# Side-chain changes in a nanobody directed at V-type proton ATPase subunit H 2

A tryptophan set in a helix is the most distinctive residue of this site on V-type proton ATPase subunit H 2 from Strongyloidea. Around it, helices and loops present a mixture of hydrophobic, amide and charged side chains.

Target sequence: MAELAHVIPALDMINATSRLQLEAAEVRATKPSWGSYLRSQMIPQEDYNFISAYEAAKNKDERDAVLAANDANGQAVKTMVNLITNVAKDQNVRYVLTLLDDMLQEDKSRVEIFHNAAKRQKRTVWSWFLGILQRQDNFIVNQMSSIIAKLACFWNNSYGRI

Starting nanobody sequence: DVQLVESGGGLVQAGGSLRVSCAASGRTSRINTMGWFRQAPGKEREFVAAIEWSGGITYYADSVKGRFTISRDSAKNTVYLQMNSLKPEDTAVYYCAALMFLVLSKDDFASDVQYWGQGTQVTVSS

Modelled complex:
């Protein structure tokens, strides 16, 4: 055990990844009460409708349908960004970032939803998300870092000539 | 809480110009977008212009494009509406508005306003 401690960078990464996955599972189990946020006007009706439909979807095909039905108005972008910034209790932010990370992991092309909305606004996706890295909650920072990596790595903009 | 205070309204002749201002105070660091609505007598309140705080993206109602310019002074937490080539149909109470929600279009701003000012009267005479 003590001798293996000197060879640890890969082992520490494996352990950190496992701990993040266990924390994410706990976070998924504790869904926010979006209805109370709607009643207190902390989120608009359209955000409530989107997140409720997305959470109710049972599989990838149903989640694809929810995303497709809401693509023309950028609703997924509006909802995810609003929930992260306006419903800013750490517990809620943890949940929403986990949901977003899962969304992008399930289908890598979904990064296009975020990049395309940002381009229409003449901005980058980073303008919405980099500030979250300043939060003091380590899980939030780790999840946001994972999302940023997916947005950067799954986007083919740098390879658009291929 | 955010508080919005308008100033600069008044009476002006058709073809003239006027600038209205709106200062925000309170928890202003979370404001995403500020802007203006107006309400003429007997009509519904309508969107005029908005400006996104961080990126400076602007939105205008079709009826004011080319005549009105919205701008901001981040150091003073203040938004301005420069109104040129004024017409009698521009006569209205002008309300400052703010919201913290992400705006991707003028329709987003128009539907989701969280904070309103008390309004300032603009009267354009013939």
């Amino acid at each position: 055990m003590a001798e293996l401690a000197h060879v640890i960078p890969a082992l520490d990464m494996i352990n950190a990844t496992s701990r993040l996955q266990l924390e994410a599972a706990e976070v998924r189990a504790t869904k926010p009460s979006w209805g109370s946020y709607l009643r207190s006007q902390m989120i608009p009706q359209e955000d409530y409708n989107f997140i409720s439909a997305y959470e109710a979807a049972k599989n990838k095909d149903e989640r694809d349908a929810v995303l497709a039905a809401n693509d023309a108005n950028g609703q997924a972008v509006k909802t995810m960004v609003n929930l992260i910034t306006n419903v800013a209790k750490d517990q809620n932010v943890r949940y929403v970032l986990t949901l977003l990370d899962d969304m992008l992991q399930e289908d890598k092309s979904r990064v296009e939803i975020f990049h395309n909305a940002a381009k229409r606004q003449k901005r980058t996706v980073w303008s919405w998300f980099l500030g979250i890295l300043q939060r003091q909650d380590n899980f939030i920072v780790n999840q946001m870092s994972s999302i940023i990596a997916k947005l950067a790595c799954f986007w083919n903009n740098s390879y658009g000539r291929i | 809480d955010v508080q919005l205070v308008e100033s600069g309204g008044g009476l002006v002749q058709a073809g003239g110009s006027l600038r209205v201002s709106c200062a925000a105070s309170g928890r202003t660091s979370r404001i995403n977008t500020m802007g203006w609505f107006r309400q003429a007598p007997g009509k519904e309140r309508e969107f005029v212009a908005a400006i996104e705080w961080s990126g400076g993206i602007t939105y205008y109602a079709d009826s004011v494009k080319g005549r009105f310019t919205i701008s901001r002074d981040s150091a003073k937490n203040t938004v301005y509406l420069q109104m040129n080539s004024l017409k009698p149909e521009d006569t209205a109470v002008y309300y400052c508005a703010a919201l913290m929600f992400l705006v991707l279009s003028k329709d987003d701003f128009a539907s989701d306003v969280q904070y309103w000012g008390q309004g300032t009267q603009v009267t354009v005479s013939s």

All structures and outcomes described here are computational predictions, untested by experiment. Each variant is built on, and compared with, the best design so far, called the template.

## F101W and L104W

Two hydrophobic residues in the binder's third binding loop, CDR3, become tryptophan (numbering is sequential along each chain). F101 rests on target M42, I43 and P44, and L104 on target G74, K78 and Q121. The prediction for the pair: a worse binder. No reliable pose emerges. The larger rings may crowd the interface, though neither can be blamed alone.

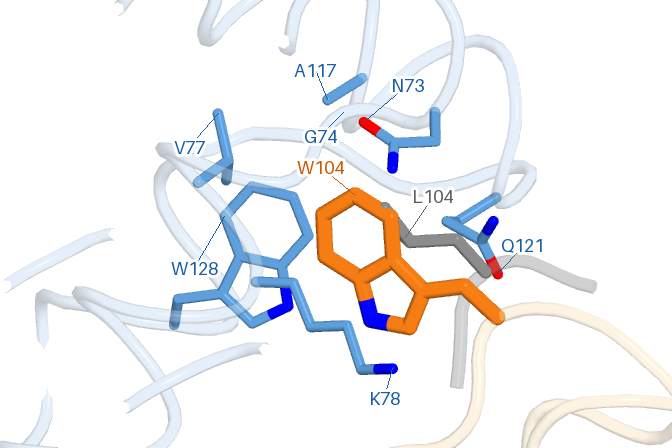
L104W near target K78, Q121 and W128, with the old side chain gray, the new one orange and target residues blue. In every panel, a dashed line is a polar contact in that particular model; some don't hold up in repeat predictions, and the text doesn't count them.

## I57Y and F101M

Binder I57, in CDR2, grazes target Q121 and becomes tyrosine, while F101 trades its ring on the target's M42–P44 loop for methionine. In short, the predicted result is far worse. The binder has no dependable placement, perhaps because a flexible chain replaces the flat ring poorly.

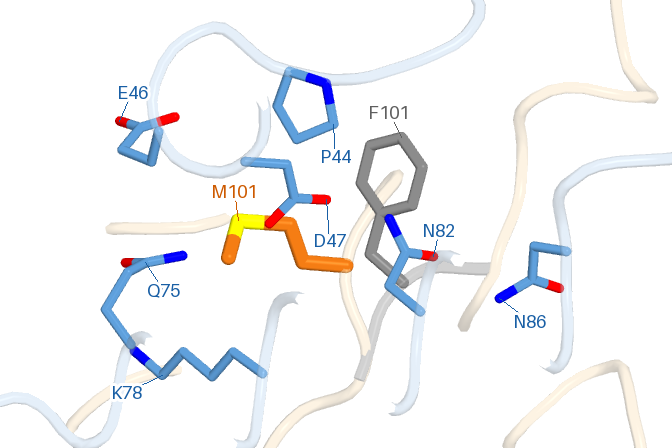
F101M near target P44, N82 and N86.

## F101M and V103D

The same replacement of the ring on the target loop now accompanies an aspartate at CDR3 V103, which lightly touches target Q121. Against the template, this variant likely loses heavily on binding. Its pose is unresolved. F101M is common to two large losses, but partly burying a new charge could also be costly.

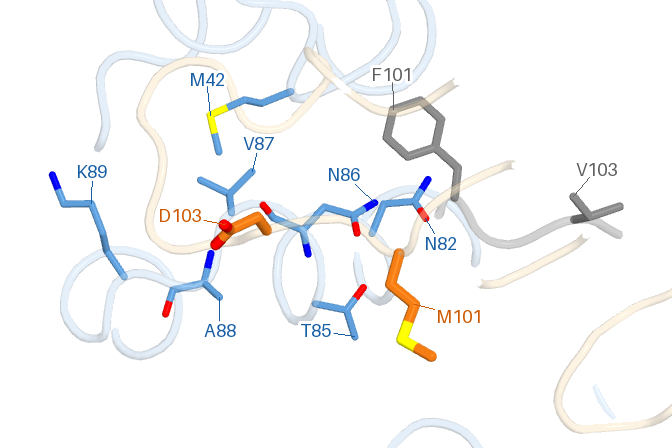
F101M and V103D laid onto the earlier pose, near target M42, N82, T85 and N86.

## E52F and Q114N

Binder E52, in CDR2, forms a salt bridge with target R123, whereas CDR3 Q114 only brushes target Q41. Changing them to phenylalanine and asparagine is predicted to hurt binding severely. No clear pose results. Phenylalanine cannot balance the arginine's charge, so the lost salt bridge is the likelier cause.

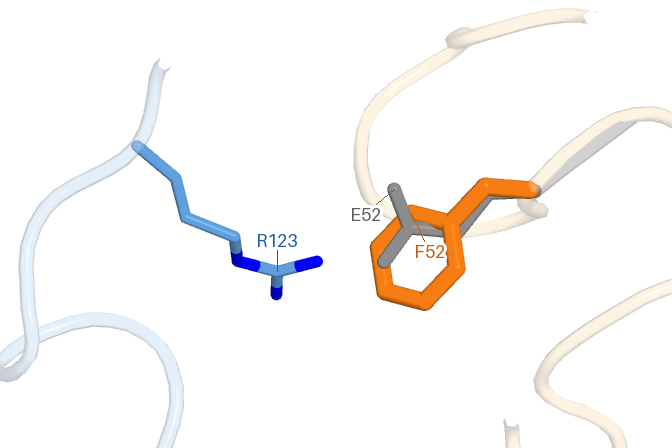
E52F laid onto the earlier pose beside target R123.

## S54Q, I57M and Y59Q

These changes all lie in CDR2, where S54 has no steady partner, I57 grazes target Q121 and Y59 hydrogen-bonds to it. The modelled outcome: a worse binder.

M57 now lies against target R123, Q54 remains free and Q59 scarcely reaches target Q121. Elsewhere, binder R30 gains a hydrogen bond to the target M42 backbone, but target K78 loses its packing with binder L102 and its salt bridge with binder D108. The losses plausibly outweigh the gains.

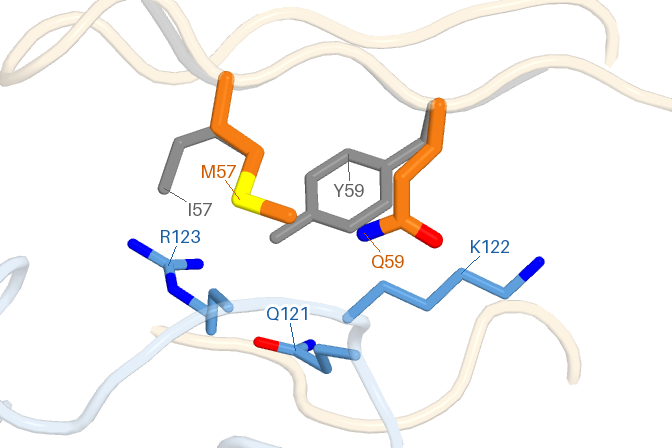
I57M and Y59Q near target Q121, K122 and R123, with the old binder laid onto the new pose.

## L104I and S111N

In CDR3, L104, lying against target G74, K78 and Q121, becomes isoleucine, and S111, at the fringe of target E46, becomes asparagine. Put briefly, the prediction is far worse. No trustworthy pose is found. Isoleucine branches closer to the backbone than leucine and may fit this helical surface less well.

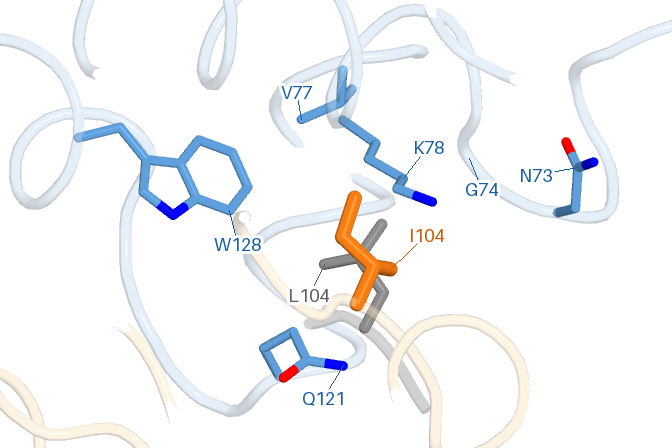
L104I near target G74, K78 and Q121.

## Y59V and D108G

Valine replaces binder Y59, which hydrogen-bonds to target Q121, and glycine replaces CDR3 D108, which lies along target K78 and pairs with its charge. Against the template, the variant likely loses by a wide margin. Its placement is uncertain. Neither new residue can make the old polar interaction, so either could be responsible.

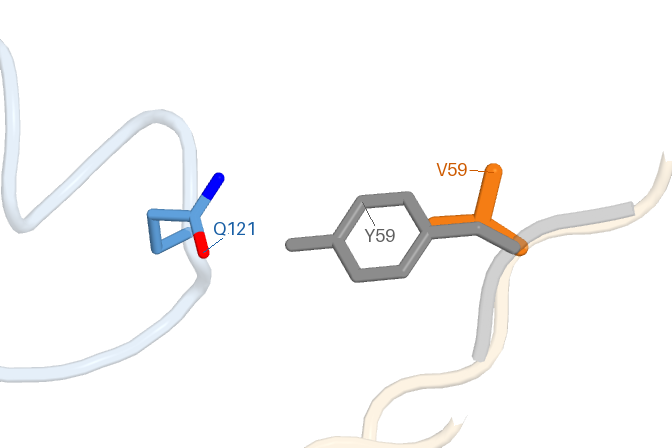
Y59V laid onto the earlier pose beside target Q121.

## Y59E and S111Q

Binder Y59, the partner of target Q121, now becomes glutamate, and S111, skimming target E46, becomes glutamine. The changes are expected to hurt binding greatly, and yield no settled pose. Every replacement of Y59 accompanies a loss, suggesting that its reach matters in this template, although none is tested alone.

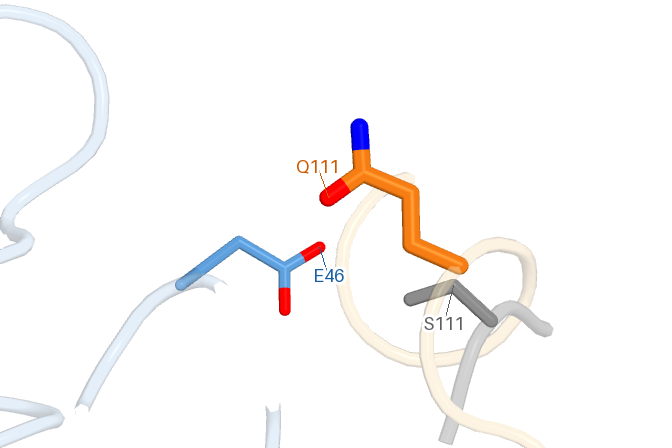
S111Q beside target E46.

## M100T and L104F

In CDR3, M100, in marginal contact with target N86, becomes threonine, and L104, on target G74, K78 and Q121, becomes phenylalanine. The computed result: a better binder, and the new template.

T100 hydrogen-bonds to target N86 through both backbone and side chain. F104 keeps the leucine's partners and adds target V77, A117 and W128. A short hydroxyl side chain suits an amide, and a phenyl ring appears to fill the hydrophobic surface more fully. Either may account for the gain.

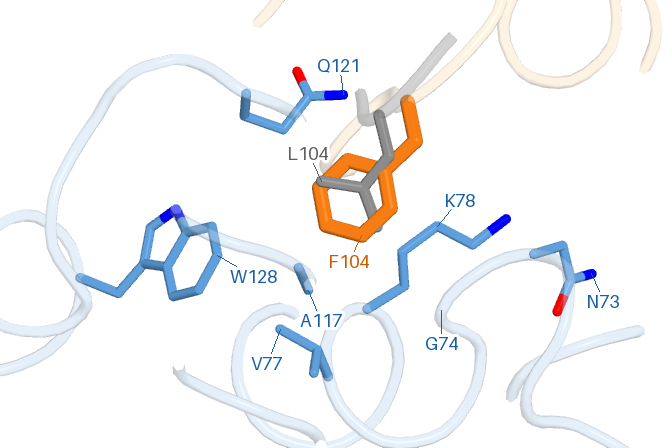
L104F among target V77, K78, A117, Q121 and W128.

## L99K and D112Y

CDR3 L99, which has no stable target contact, becomes lysine. Binder D112, close to the like charge of target E46, becomes tyrosine. In a word, the prediction is better, and both changes join the template.

Y112 lies on target I43 and P44 and hydrogen-bonds to the target Q41 backbone, while K99 stays unengaged. Binder S54 gains a hydrogen bond to target R123, although F101 and F104 release target M42 and A117, respectively. Exchanging repulsion for packing is the probable benefit, but an indirect effect of K99 cannot be excluded.

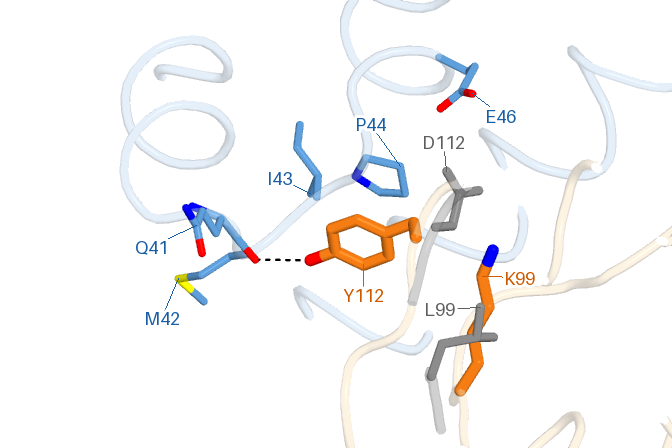
D112Y and L99K with target Q41, I43, P44 and E46.

## L102Y and Q114K

CDR3 L102 nestles against target K78, V81 and W128, and its backbone hydrogen-bonds to target N82. It becomes tyrosine, while binder Q114, now grazing target N86, becomes lysine. Against the template, the pair likely loses badly on binding. No credible pose is obtained, possibly because tyrosine lacks room in this arrangement of the loop.

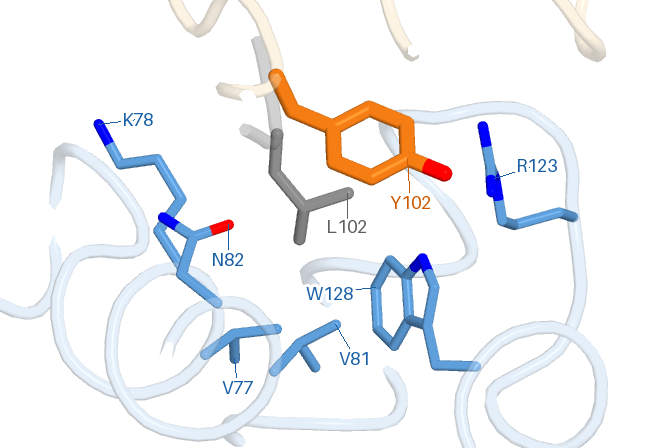
L102Y laid onto the earlier pose near target K78, V81, N82 and W128.

## R30K, I57V and F104Y

In the template, CDR1 R30 hydrogen-bonds to the target T85 backbone, I57 leans on target Q121, and F104 contacts target G74, V77, K78, Q121 and W128. The changes to lysine, valine and tyrosine are chemically conservative, and are predicted to hurt binding severely. The pose is undetermined. A hydroxyl may be unwelcome at position 104, but the other changes also alter contact residues.

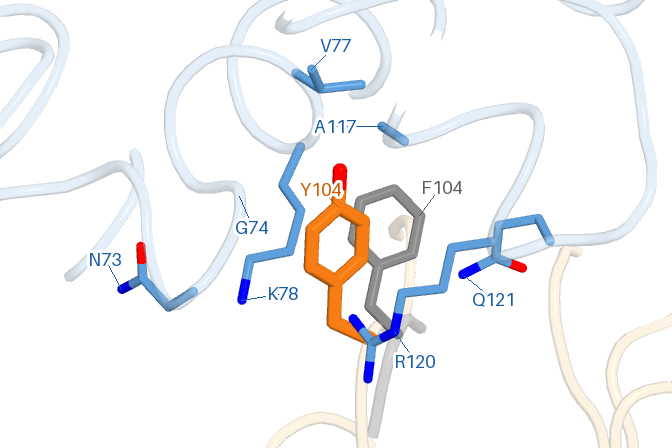
F104Y near target G74, V77, A117 and Q121.

## L102Y, D108N and Y112H

Tyrosine again replaces binder L102 on target K78, V81 and W128. Asparagine replaces D108, the charge partner of target K78, and histidine replaces Y112 on target Q41, I43 and P44. The computed outcome: a far worse binder, with no convincing pose. Crowding, a lost salt bridge and a smaller ring on the target loop could each contribute.

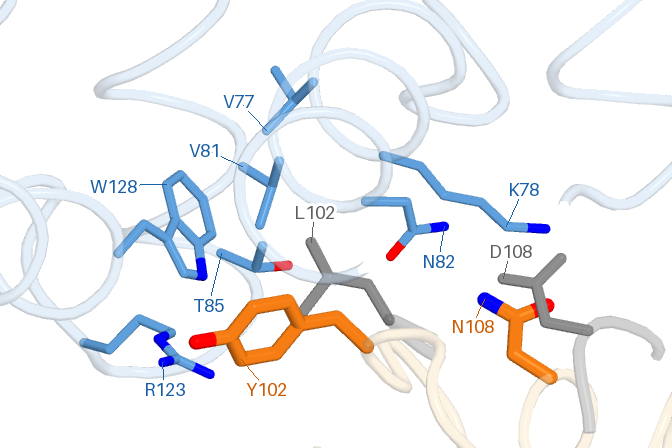
L102Y and D108N near target K78, V81 and W128.

## F101Y, F104I and S111H

Binder F101, now against target I43, P44, N82 and N86, gains a hydroxyl. F104, on the patch around target V77 and W128, becomes isoleucine, and S111, brushing target E46, becomes histidine. Summed up, the prediction is far worse. Without a reliable pose the cause is unclear, though isoleucine at 104 again accompanies a large loss.

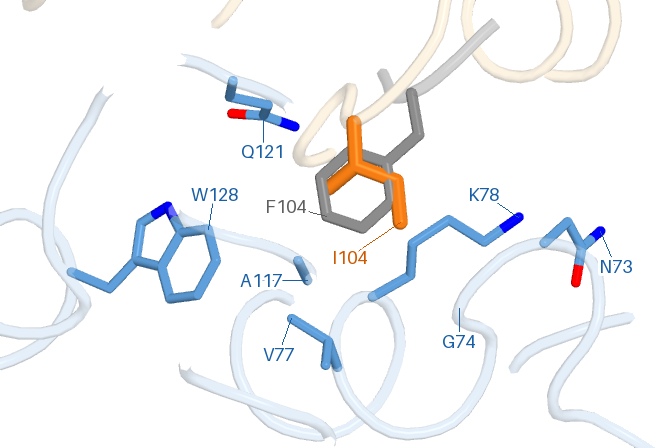
F104I near target V77, K78, Q121 and W128.

## F101G, L102Y and Q114K

Glycine removes the binder's F101 ring from target I43, P44, N82 and N86. Tyrosine replaces L102 on target K78, V81 and W128, and lysine replaces Q114 at the edge of target N86. Against the template, this combination likely wins on binding, and all three changes are carried forward.

The pose shifts. The G101 backbone hydrogen-bonds to target N86, and Y102 rests on target T85 and W128 while hydrogen-bonding to the target S127 backbone. K114 has no steady partner. Binder T100 gains a hydrogen bond to the target T85 backbone, and F104 reaches target V81. In exchange, binder S54 loses its bond to target R123, I57 leaves target Q121, and R30 gives up target T85 and approaches the like charge of target R135.

Only F101G separates this design from the much poorer L102Y and Q114K variant, so glycine is decisive in this background. It probably supplies the room or flexibility that lets the neighbouring tyrosine settle.

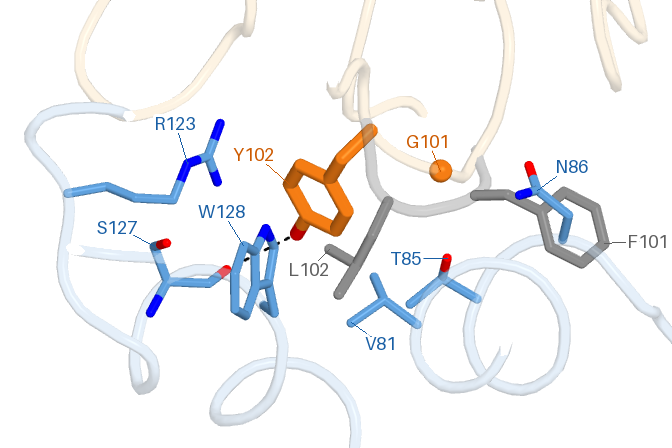
L102Y and F101G near target T85, N86, S127 and W128, with the old binder laid onto the new pose.

## I57T and F104Q

Binder I57 now lies against target R123, while F104 contacts target K78, V81 and W128 and bonds to target Q121 through its backbone. Changing them to threonine and glutamine is predicted to hurt binding.

T57 has no steady contact. Q104 retains target K78 and V81 and hydrogen-bonds to Q121, but loses W128. A new hydrogen bond from binder Y59 to target R123 apparently fails to repay the lost nonpolar packing.

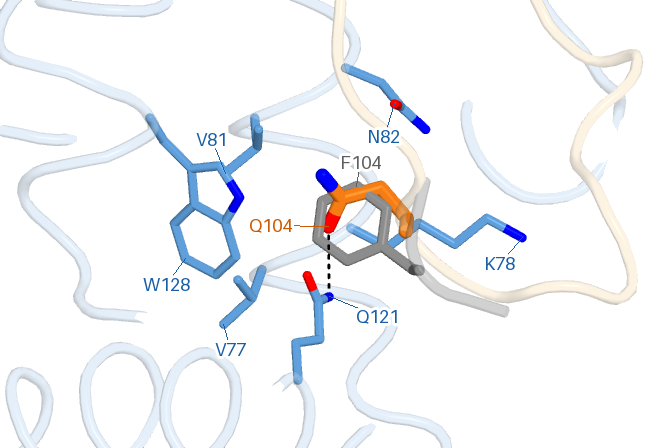
F104Q near target K78, V81, Q121 and W128.

## E52Q, Y102I and D108E

Binder E52, paired with target R123, loses its charge, and D108, paired with target K78, is lengthened. Y102, on target T85, S127 and W128, becomes isoleucine. The expected result: a far worse binder. No firm pose emerges. Glutamine cannot form a salt bridge and isoleucine has no hydroxyl, so several losses may be compounded.

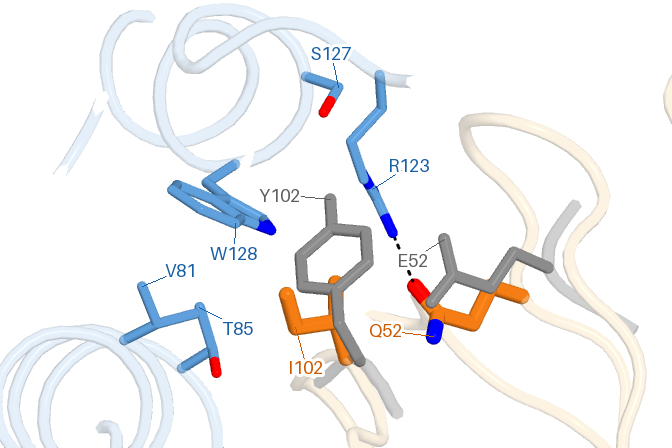
Y102I and E52Q near target T85, R123, S127 and W128.

## Y102L and F104Y

Binder Y102, on target T85, S127 and W128, reverts to leucine, and F104, against target K78, V81 and W128, becomes tyrosine. In a word, the prediction is worse.

L102 keeps target T85 and W128 and makes backbone hydrogen bonds to T85 and N86, but loses S127. Y104 contacts target V77, K78, A117, Q121 and W128. Binder Y59 gains a hydrogen bond to target R123, and the V103 backbone bonds to target R123 and W128, while T100 loses its bond to target T85. The missing S127 bond may matter, but these contacts do not clearly explain the decline.

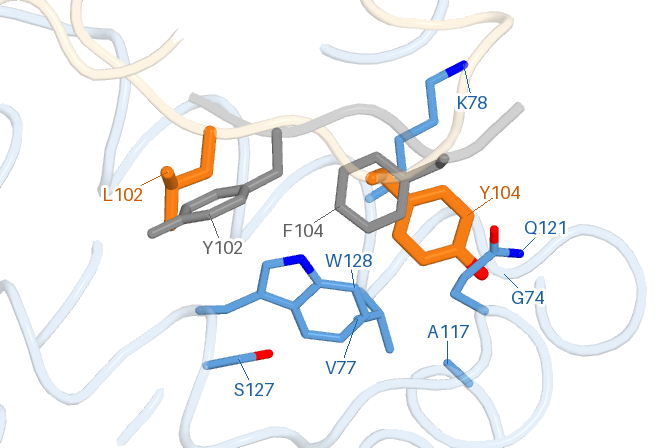
F104Y and Y102L near target V77, K78, S127 and W128.

## The combined changes

The best design overall carries L99K, M100T, F101G, L102Y, L104F, D112Y and Q114K, all in CDR3. It is predicted to bind far better than the starting nanobody, and its interface is modelled with confidence.

Final sequence: DVQLVESGGGLVQAGGSLRVSCAASGRTSRINTMGWFRQAPGKEREFVAAIEWSGGITYYADSVKGRFTISRDSAKNTVYLQMNSLKPEDTAVYYCAAKTGYVFSKDDFASYVKYWGQGTQVTVSS

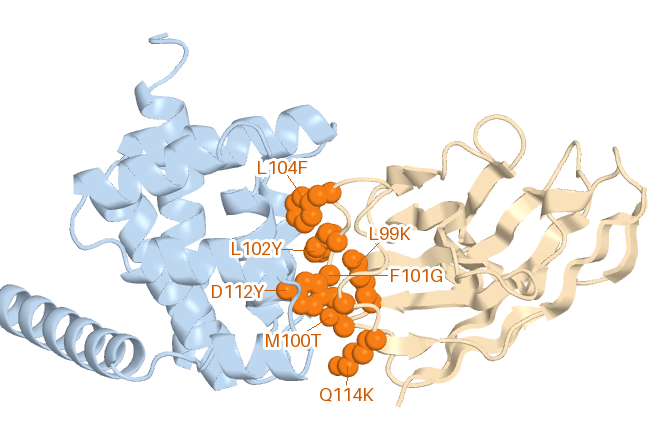
The whole final complex, with the target pale blue, the binder pale orange and side chains that differ from the start as orange spheres.

## What the target wants from a binder

The predictions favor aromatic side chains around target W128: tyrosine at binder position 102, which also bonds to the target S127 backbone, and phenylalanine at 104, which also covers target K78 and V81. Tyrosine at 102 is favored only alongside glycine at 101, which joins threonine at 100 in hydrogen-bonding to the target's T85–N86 segment. At 112, they favor tyrosine, which in the final pose covers target I43, P44, N82 and N86 and hydrogen-bonds to D47. Around this core, binder E52 and D108 pair with target R123 and K78, and hydrophobic I57 rests against the arginine.

The predictions argue against neutralising either of those acids, placing an acid at 112 near target E46, combining Y102 with F101, or putting tryptophan, isoleucine or a polar side chain at 104. Because the changes come in groups, these preferences are best read as applying to combinations of residues.